Side-chain substitutions in a minibinder against MntR

The starting design is a helical minibinder of 63 residues that lays its second helix across a largely helical surface of MntR, a transcriptional regulator from Bacillota. All structures and changes in binding described here are computed, not measured.

Target sequence: MWILLSPSLEDYLEEIYRFHTSLGVVRVTDISHKLNVSLPSVTKAMRKLKALNYITYQKYGHIALTATGNETGKFLVRRNQIIQEFLLMLQANCNIAAEAEAIEHYLSKSTIGSFQALVVFMRKNPDVYQQFYAFLESCQMLDS

Starting binder sequence: MSEPEALVRAGRATIRHLEQGMYPEFAEARLRYLLERARDDPSAAAELRDLLEIVREAKRREQ

Predicted structure:
């Protein structure tokens, strides 16, 4: 059964996955610095994620992902990437990373899949993308 | 701001998007459109052509 994580817990699990894949080790202090939160806040979030079976504790206090945690974390990182790719495809003047972070927690998997499909379709059809960009520019003539 | 100036500004924004991770094929498509729009302004066309080459170099490196 998929249990919905709060936006805050999703951010923690996403960063756990990113550290796991980039460094091979997940440390509470790295999470604290990356998310700019206190160590007690990280510890509280880790207890919740452990209780929900997303992580376990390892030797020397390191954090490991369970199979569920790994699958969910992979999705959360991929979700963020798909939204950024979509926004880059569409947006002329916004903070892409900030907008992706602002909306990602509230989109369904179905919506994320549709975003991905559209980006892939446009990558394979650059003349179609050019027509879309021309239309988008006509709609946004009032912006710099 | 004149249309040629707006077209060049949009071209420079496209380069910034490429630097942010926009796929080069999208950046190329945007610049080709802008260059076609600017074909009657030699200065704007020249700058947009230079920007398009930057994108095409990035596309080649990706392949």

At the centre of the interface, the binder's Phe26 nestles among Met89, Val119, Met122, Arg123 and Tyr129 of the target. On one side of it, binder residues His17, Met22, Tyr23 and Glu25 meet the surface around the target's Glu85, Leu88 and Arg123. On the other, Ala29, Arg30, Tyr33 and Leu34 follow the target helix from Tyr129 to Glu137. Throughout, residues numbered 85 or higher belong to the target, and the rest to the binder. The starting design serves as the first lead.

For the variant with glutamate in place of Arg30, predicted affinity falls sharply. Arg30 lies against the target's Tyr129 and Tyr133, whereas the variant finds no reliable binding position. A carboxylate may be poorly suited to this aromatic patch, with the acidic Glu137 nearby.

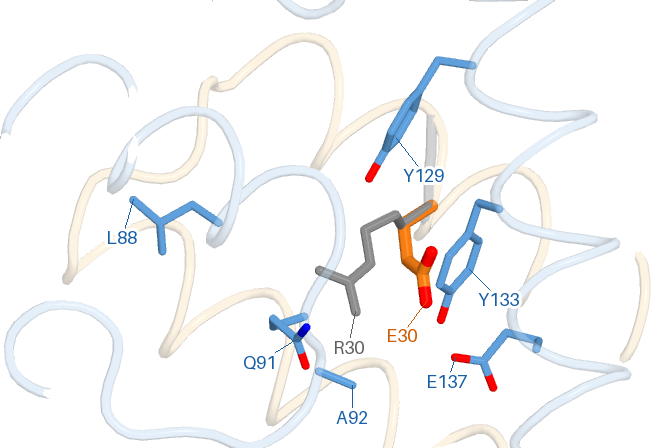
Glutamate (orange) in place of Arg30 (gray), overlaid on the lead's pose, with target residues including Tyr129, Tyr133 and Glu137 in blue. Dashes in these pictures mark polar contacts in a single prediction; the text counts only contacts that most of the models share.

Carrying tryptophan in place of Tyr23, the binder is impaired in predicted binding. From the loop before the second helix, the tyrosine touches Val119 and Arg123 and hydrogen-bonds to Glu85. The variant's placement is uncertain, but the larger indole may fit this site badly.

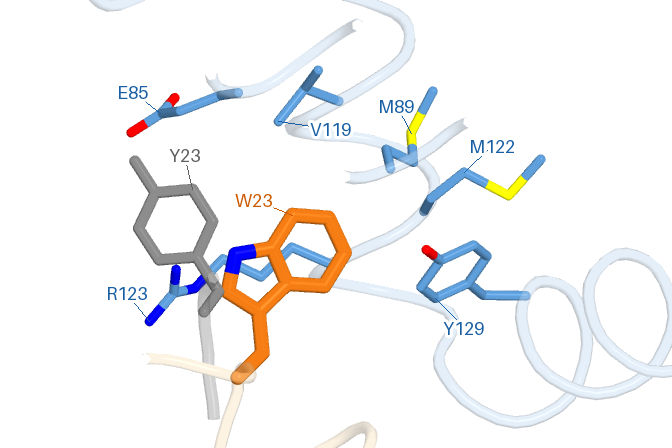
Tryptophan in place of Tyr23, with the target's Glu85, Val119 and Arg123.

With alanine in place of Glu25, the binder is expected to hold the target about as firmly as before. The salt bridge to Arg123 disappears, while Arg30 gains a hydrogen bond to the backbone of Leu88. Either the bridge contributes little or the new bond offsets its loss.

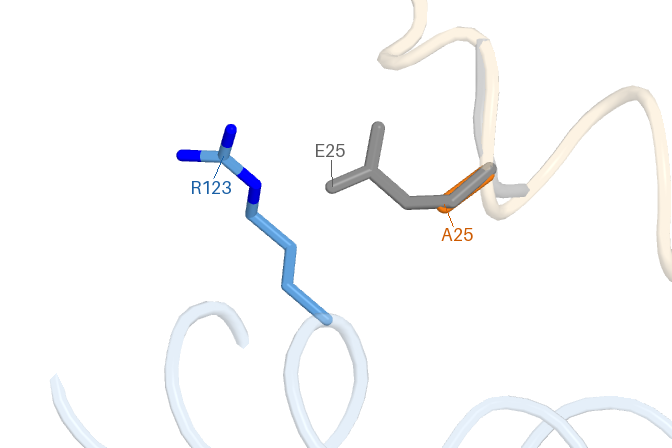
Alanine in place of Glu25, beside the target's Arg123.

For the variant with tyrosine in place of Phe26, glycine in place of Ala29 and valine in place of Arg30, computed affinity falls. All three original residues touch Tyr129, and no dependable complex emerges without them. Glycine and valine could weaken the helix, or the added hydroxyl could disturb the central pocket, but these effects cannot be separated.

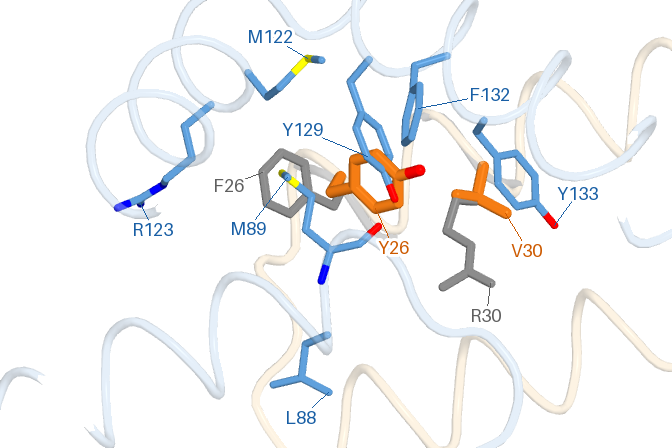
Tyrosine in place of Phe26 and valine in place of Arg30, overlaid on the lead's pose near the target's Met89, Tyr129 and Tyr133.

Carrying valine in place of His17 and methionine in place of Tyr23, the binder is severely impaired in modelled binding. His17 rests against Leu88 and Gln91, and Tyr23 presents a flat ring to Val119 and Arg123. The variant cannot be placed with confidence, and the loss of either ring might be responsible.

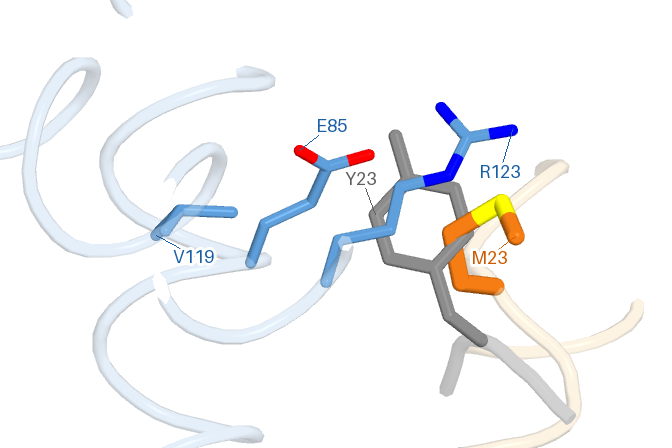
Methionine in place of Tyr23, with the target's Glu85, Val119 and Arg123.

With isoleucine in place of Ala13 and arginine in place of Tyr33, the predicted hold on the target is about the same. Ile13 only grazes Gln91. Arg33 stays against Tyr133 and forms a salt bridge with Glu137, but gives up the tyrosine's contacts with Gln130 and Ala134, while Leu34 loses touch with Tyr133. The new charge pair may roughly repay the lost packing.

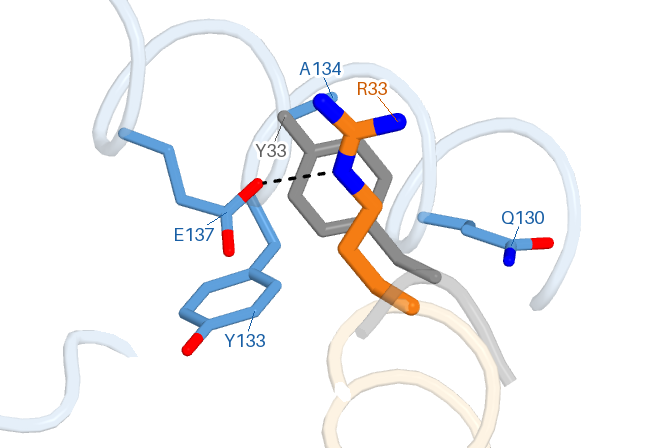
Arginine in place of Tyr33, with the target's Tyr133 and Glu137.

For the variant with tyrosine in place of both Phe26 and Arg30, predicted affinity drops steeply. No clear binding mode remains. A hydroxyl may be costly in the largely nonpolar pocket of Phe26, and a rigid ring at position 30 may crowd Tyr129 and Tyr133, though neither substitution is tested alone.

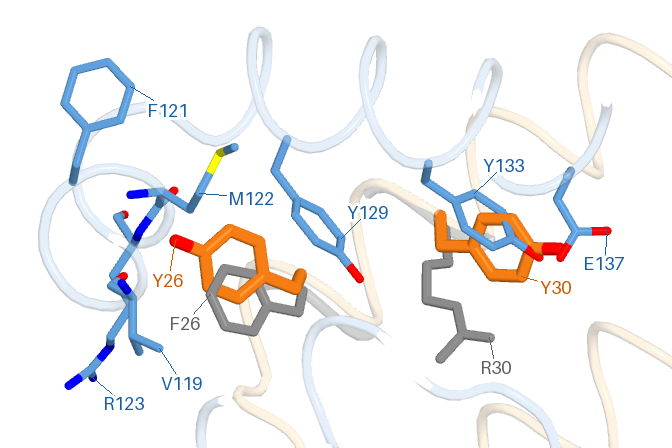
Tyrosine in place of Phe26 and Arg30, overlaid on the lead's pose near the target's Met122, Tyr129 and Tyr133.

Carrying glutamine in place of both His17 and Ala29, and tryptophan in place of Tyr33, the binder is essentially unchanged in computed binding. Gln29 reaches Pro126 and hydrogen-bonds to Gln130, and Trp33 covers the same residues as the tyrosine. However, position 17 loses Gln91 and Leu34 loses Tyr133, so gains and losses may cancel.

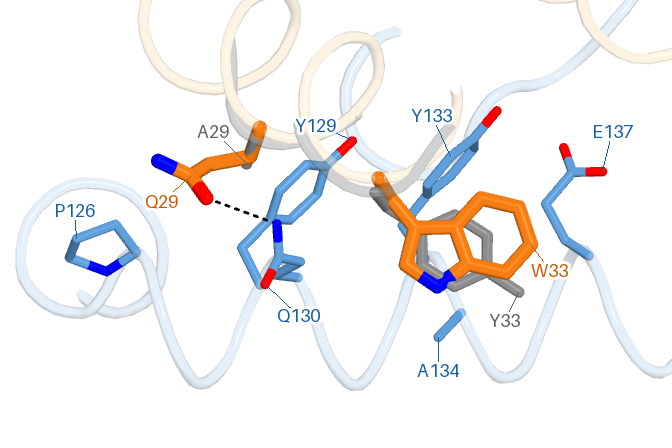
Tryptophan in place of Tyr33 and glutamine in place of Ala29, with the target's Pro126, Gln130 and Tyr133.

With arginine in place of Glu25 and leucine in place of Arg30, the binder is predicted to hold the target far less firmly. The variant's contacts are uncertain. Arg25 would put a positive charge where the glutamate pairs with Arg123, and a branched leucine may sit awkwardly against Tyr129 and Tyr133.

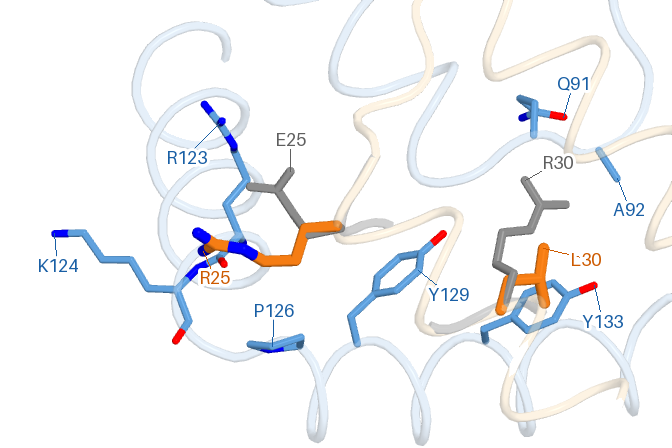
Leucine in place of Arg30 and arginine in place of Glu25, overlaid on the lead's pose near the target's Arg123, Tyr129 and Tyr133.

For the variant with valine in place of Ala29, predicted affinity rises. Valine keeps the alanine's contacts with Tyr129 and Gln130 and also reaches Pro126, although Tyr33 no longer touches Gln130. Its added methyl groups probably fill a small space beside the proline ring. This variant becomes the current lead.

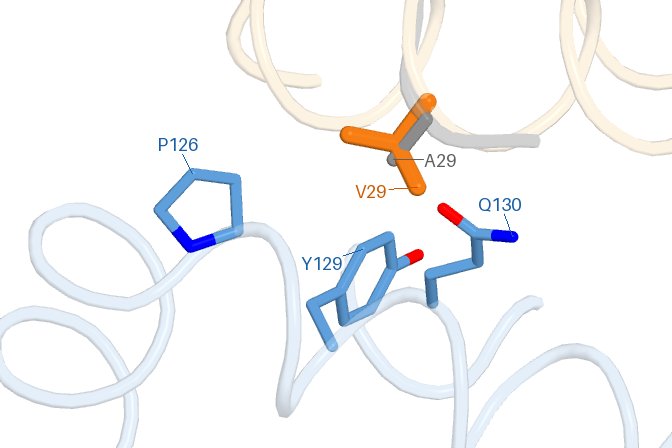
Valine in place of Ala29, with the target's Pro126, Tyr129 and Gln130.

Carrying tryptophan in place of Val29, the binder is greatly impaired in predicted binding relative to the current lead. It no longer settles convincingly on the target. The space bounded by Pro126, Tyr129 and Gln130 seems to admit valine or a flexible glutamine, but not a broad, rigid indole.

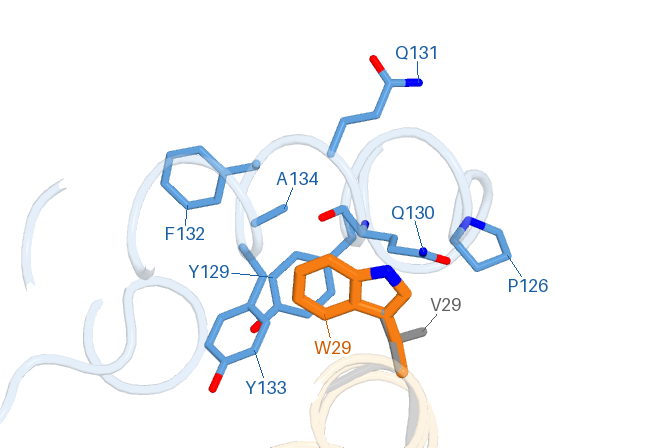
Tryptophan in place of Val29, overlaid on the lead's pose near the target's Pro126, Tyr129 and Gln130.

With phenylalanine in place of Tyr23, the modelled binder holds the target about as firmly, and the lead keeps its tyrosine. The hydrogen bond to Glu85 is gone, but the ring still lies against Glu85, Val119 and Arg123. Set beside the tryptophan result, this suggests that the fit of the ring matters more than its hydroxyl.

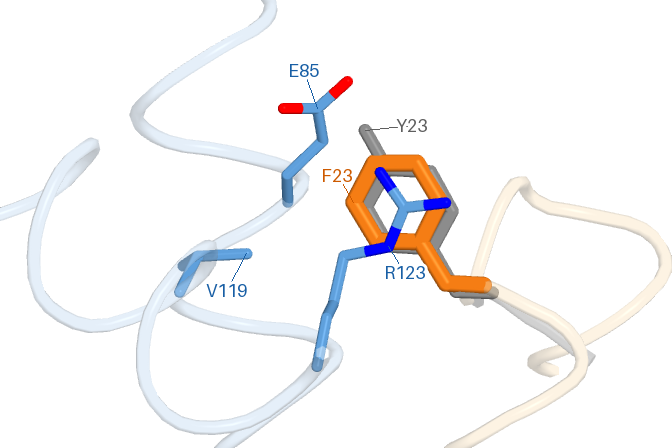
Phenylalanine in place of Tyr23, with the target's Glu85, Val119 and Arg123.

For the variant with arginine in place of Glu25, now as a single substitution, computed affinity falls. The salt bridge with Arg123 gives way to a hydrogen bond to that residue's backbone. Since alanine is tolerated here, repulsion between the arginines is a likelier cause than the missing bridge alone.

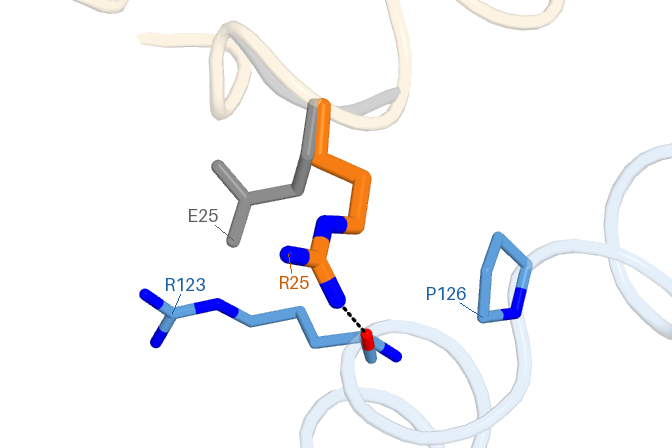
Arginine in place of Glu25, with the target's Arg123 and Pro126.

Carrying alanine in place of Arg30 and glutamine in place of Glu62, the binder is improved in predicted binding. In the current lead, Arg30 touches Gln91 and Tyr133. Alanine keeps only Tyr133, while Gln91 gains a hydrogen bond with His17 and a contact with Met22. The small side chain may let these neighbours settle closer. Position 62, on the third helix, makes no lasting contact before or after, though its contribution cannot be excluded. Both substitutions are carried forward.

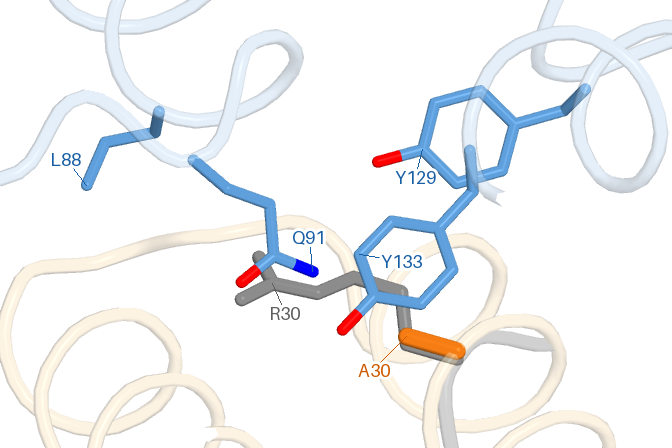
Alanine in place of Arg30, with the target's Gln91 and Tyr133.

With valine in place of Ala10, aspartate in place of Glu25 and isoleucine in place of Leu34, the binder is expected to hold the target much less firmly. In the lead, Ala10 brushes Tyr133 and Glu137, Leu34 rests on Tyr133, and Glu25 pairs with Arg123. The variant yields no trustworthy arrangement. Its beta-branched residues might distort the packing near Tyr133, but the cause is unresolved.

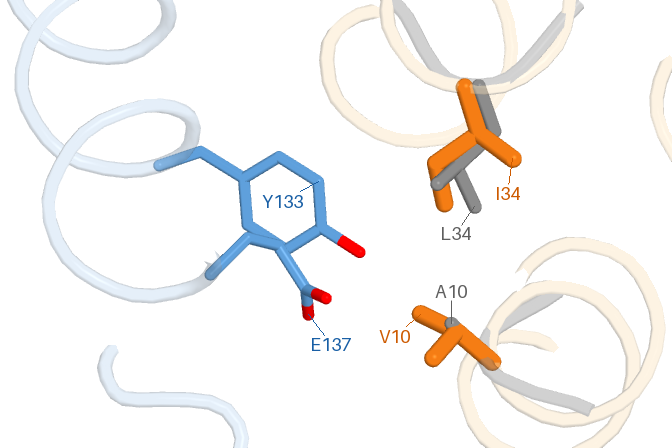
Valine in place of Ala10 and isoleucine in place of Leu34, overlaid on the lead's pose near the target's Tyr133 and Glu137.

For the variant with arginine in place of each of Ala6, His17 and Glu36, predicted affinity rises. Arg6 forms a salt bridge with Glu137, where alanine has no steady partner. Arg17 keeps the contact with Leu88 and the hydrogen bond to the backbone of Ala92 but loses Gln91, and Arg36 just reaches Gln130. Elsewhere, Gln20 meets Leu88 and Tyr33 hydrogen-bonds to Glu137, although Glu3 now brings a like charge near that glutamate. Better pairing around Glu137 plausibly helps, but no single substitution can take the credit. All three are kept.

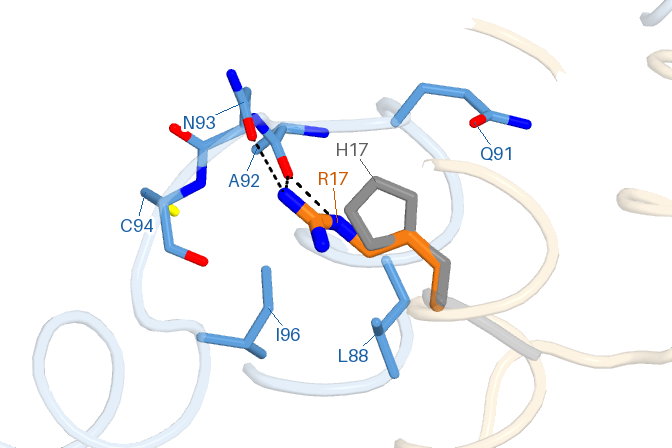
Arginine in place of His17, with the target's Leu88, Gln91 and Ala92.

This last variant is the best design overall, with predicted binding far better than at the start. It carries Arg6, Arg17, Val29, Ala30, Arg36 and Gln62.

Final binder sequence: MSEPERLVRAGRATIRRLEQGMYPEFAEVALRYLLRRARDDPSAAAELRDLLEIVREAKRRQQ

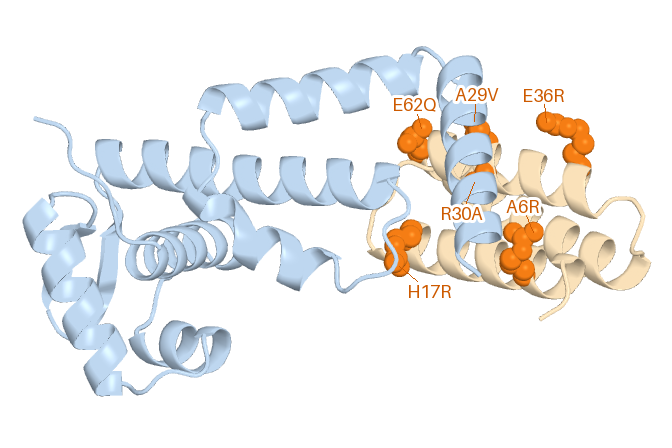
The final complex, with the target pale blue, the binder pale orange and the side chains that differ from the start as orange spheres.

Against this surface of MntR, the predictions favor phenylalanine at binder position 26, in the pocket by Met89 and Met122, although its only replacement, tyrosine, is never tested alone. They favor tyrosine or phenylalanine at 23, a compact valine at 29 beside Pro126, and probably a small alanine at 30. Tyr33 and Leu34 cover the target's Tyr133, with some apparent latitude at 33, while positions 17, 20 and 22 cover Leu88. At the rim, positive side chains such as Arg6 and Arg37, both paired with Glu137 in the final complex, appear to suit the target, and position 25 accepts glutamate or alanine. The predictions argue against tryptophan at 23 or 29, glutamate at 30, and arginine at 25 opposite the target's Arg123.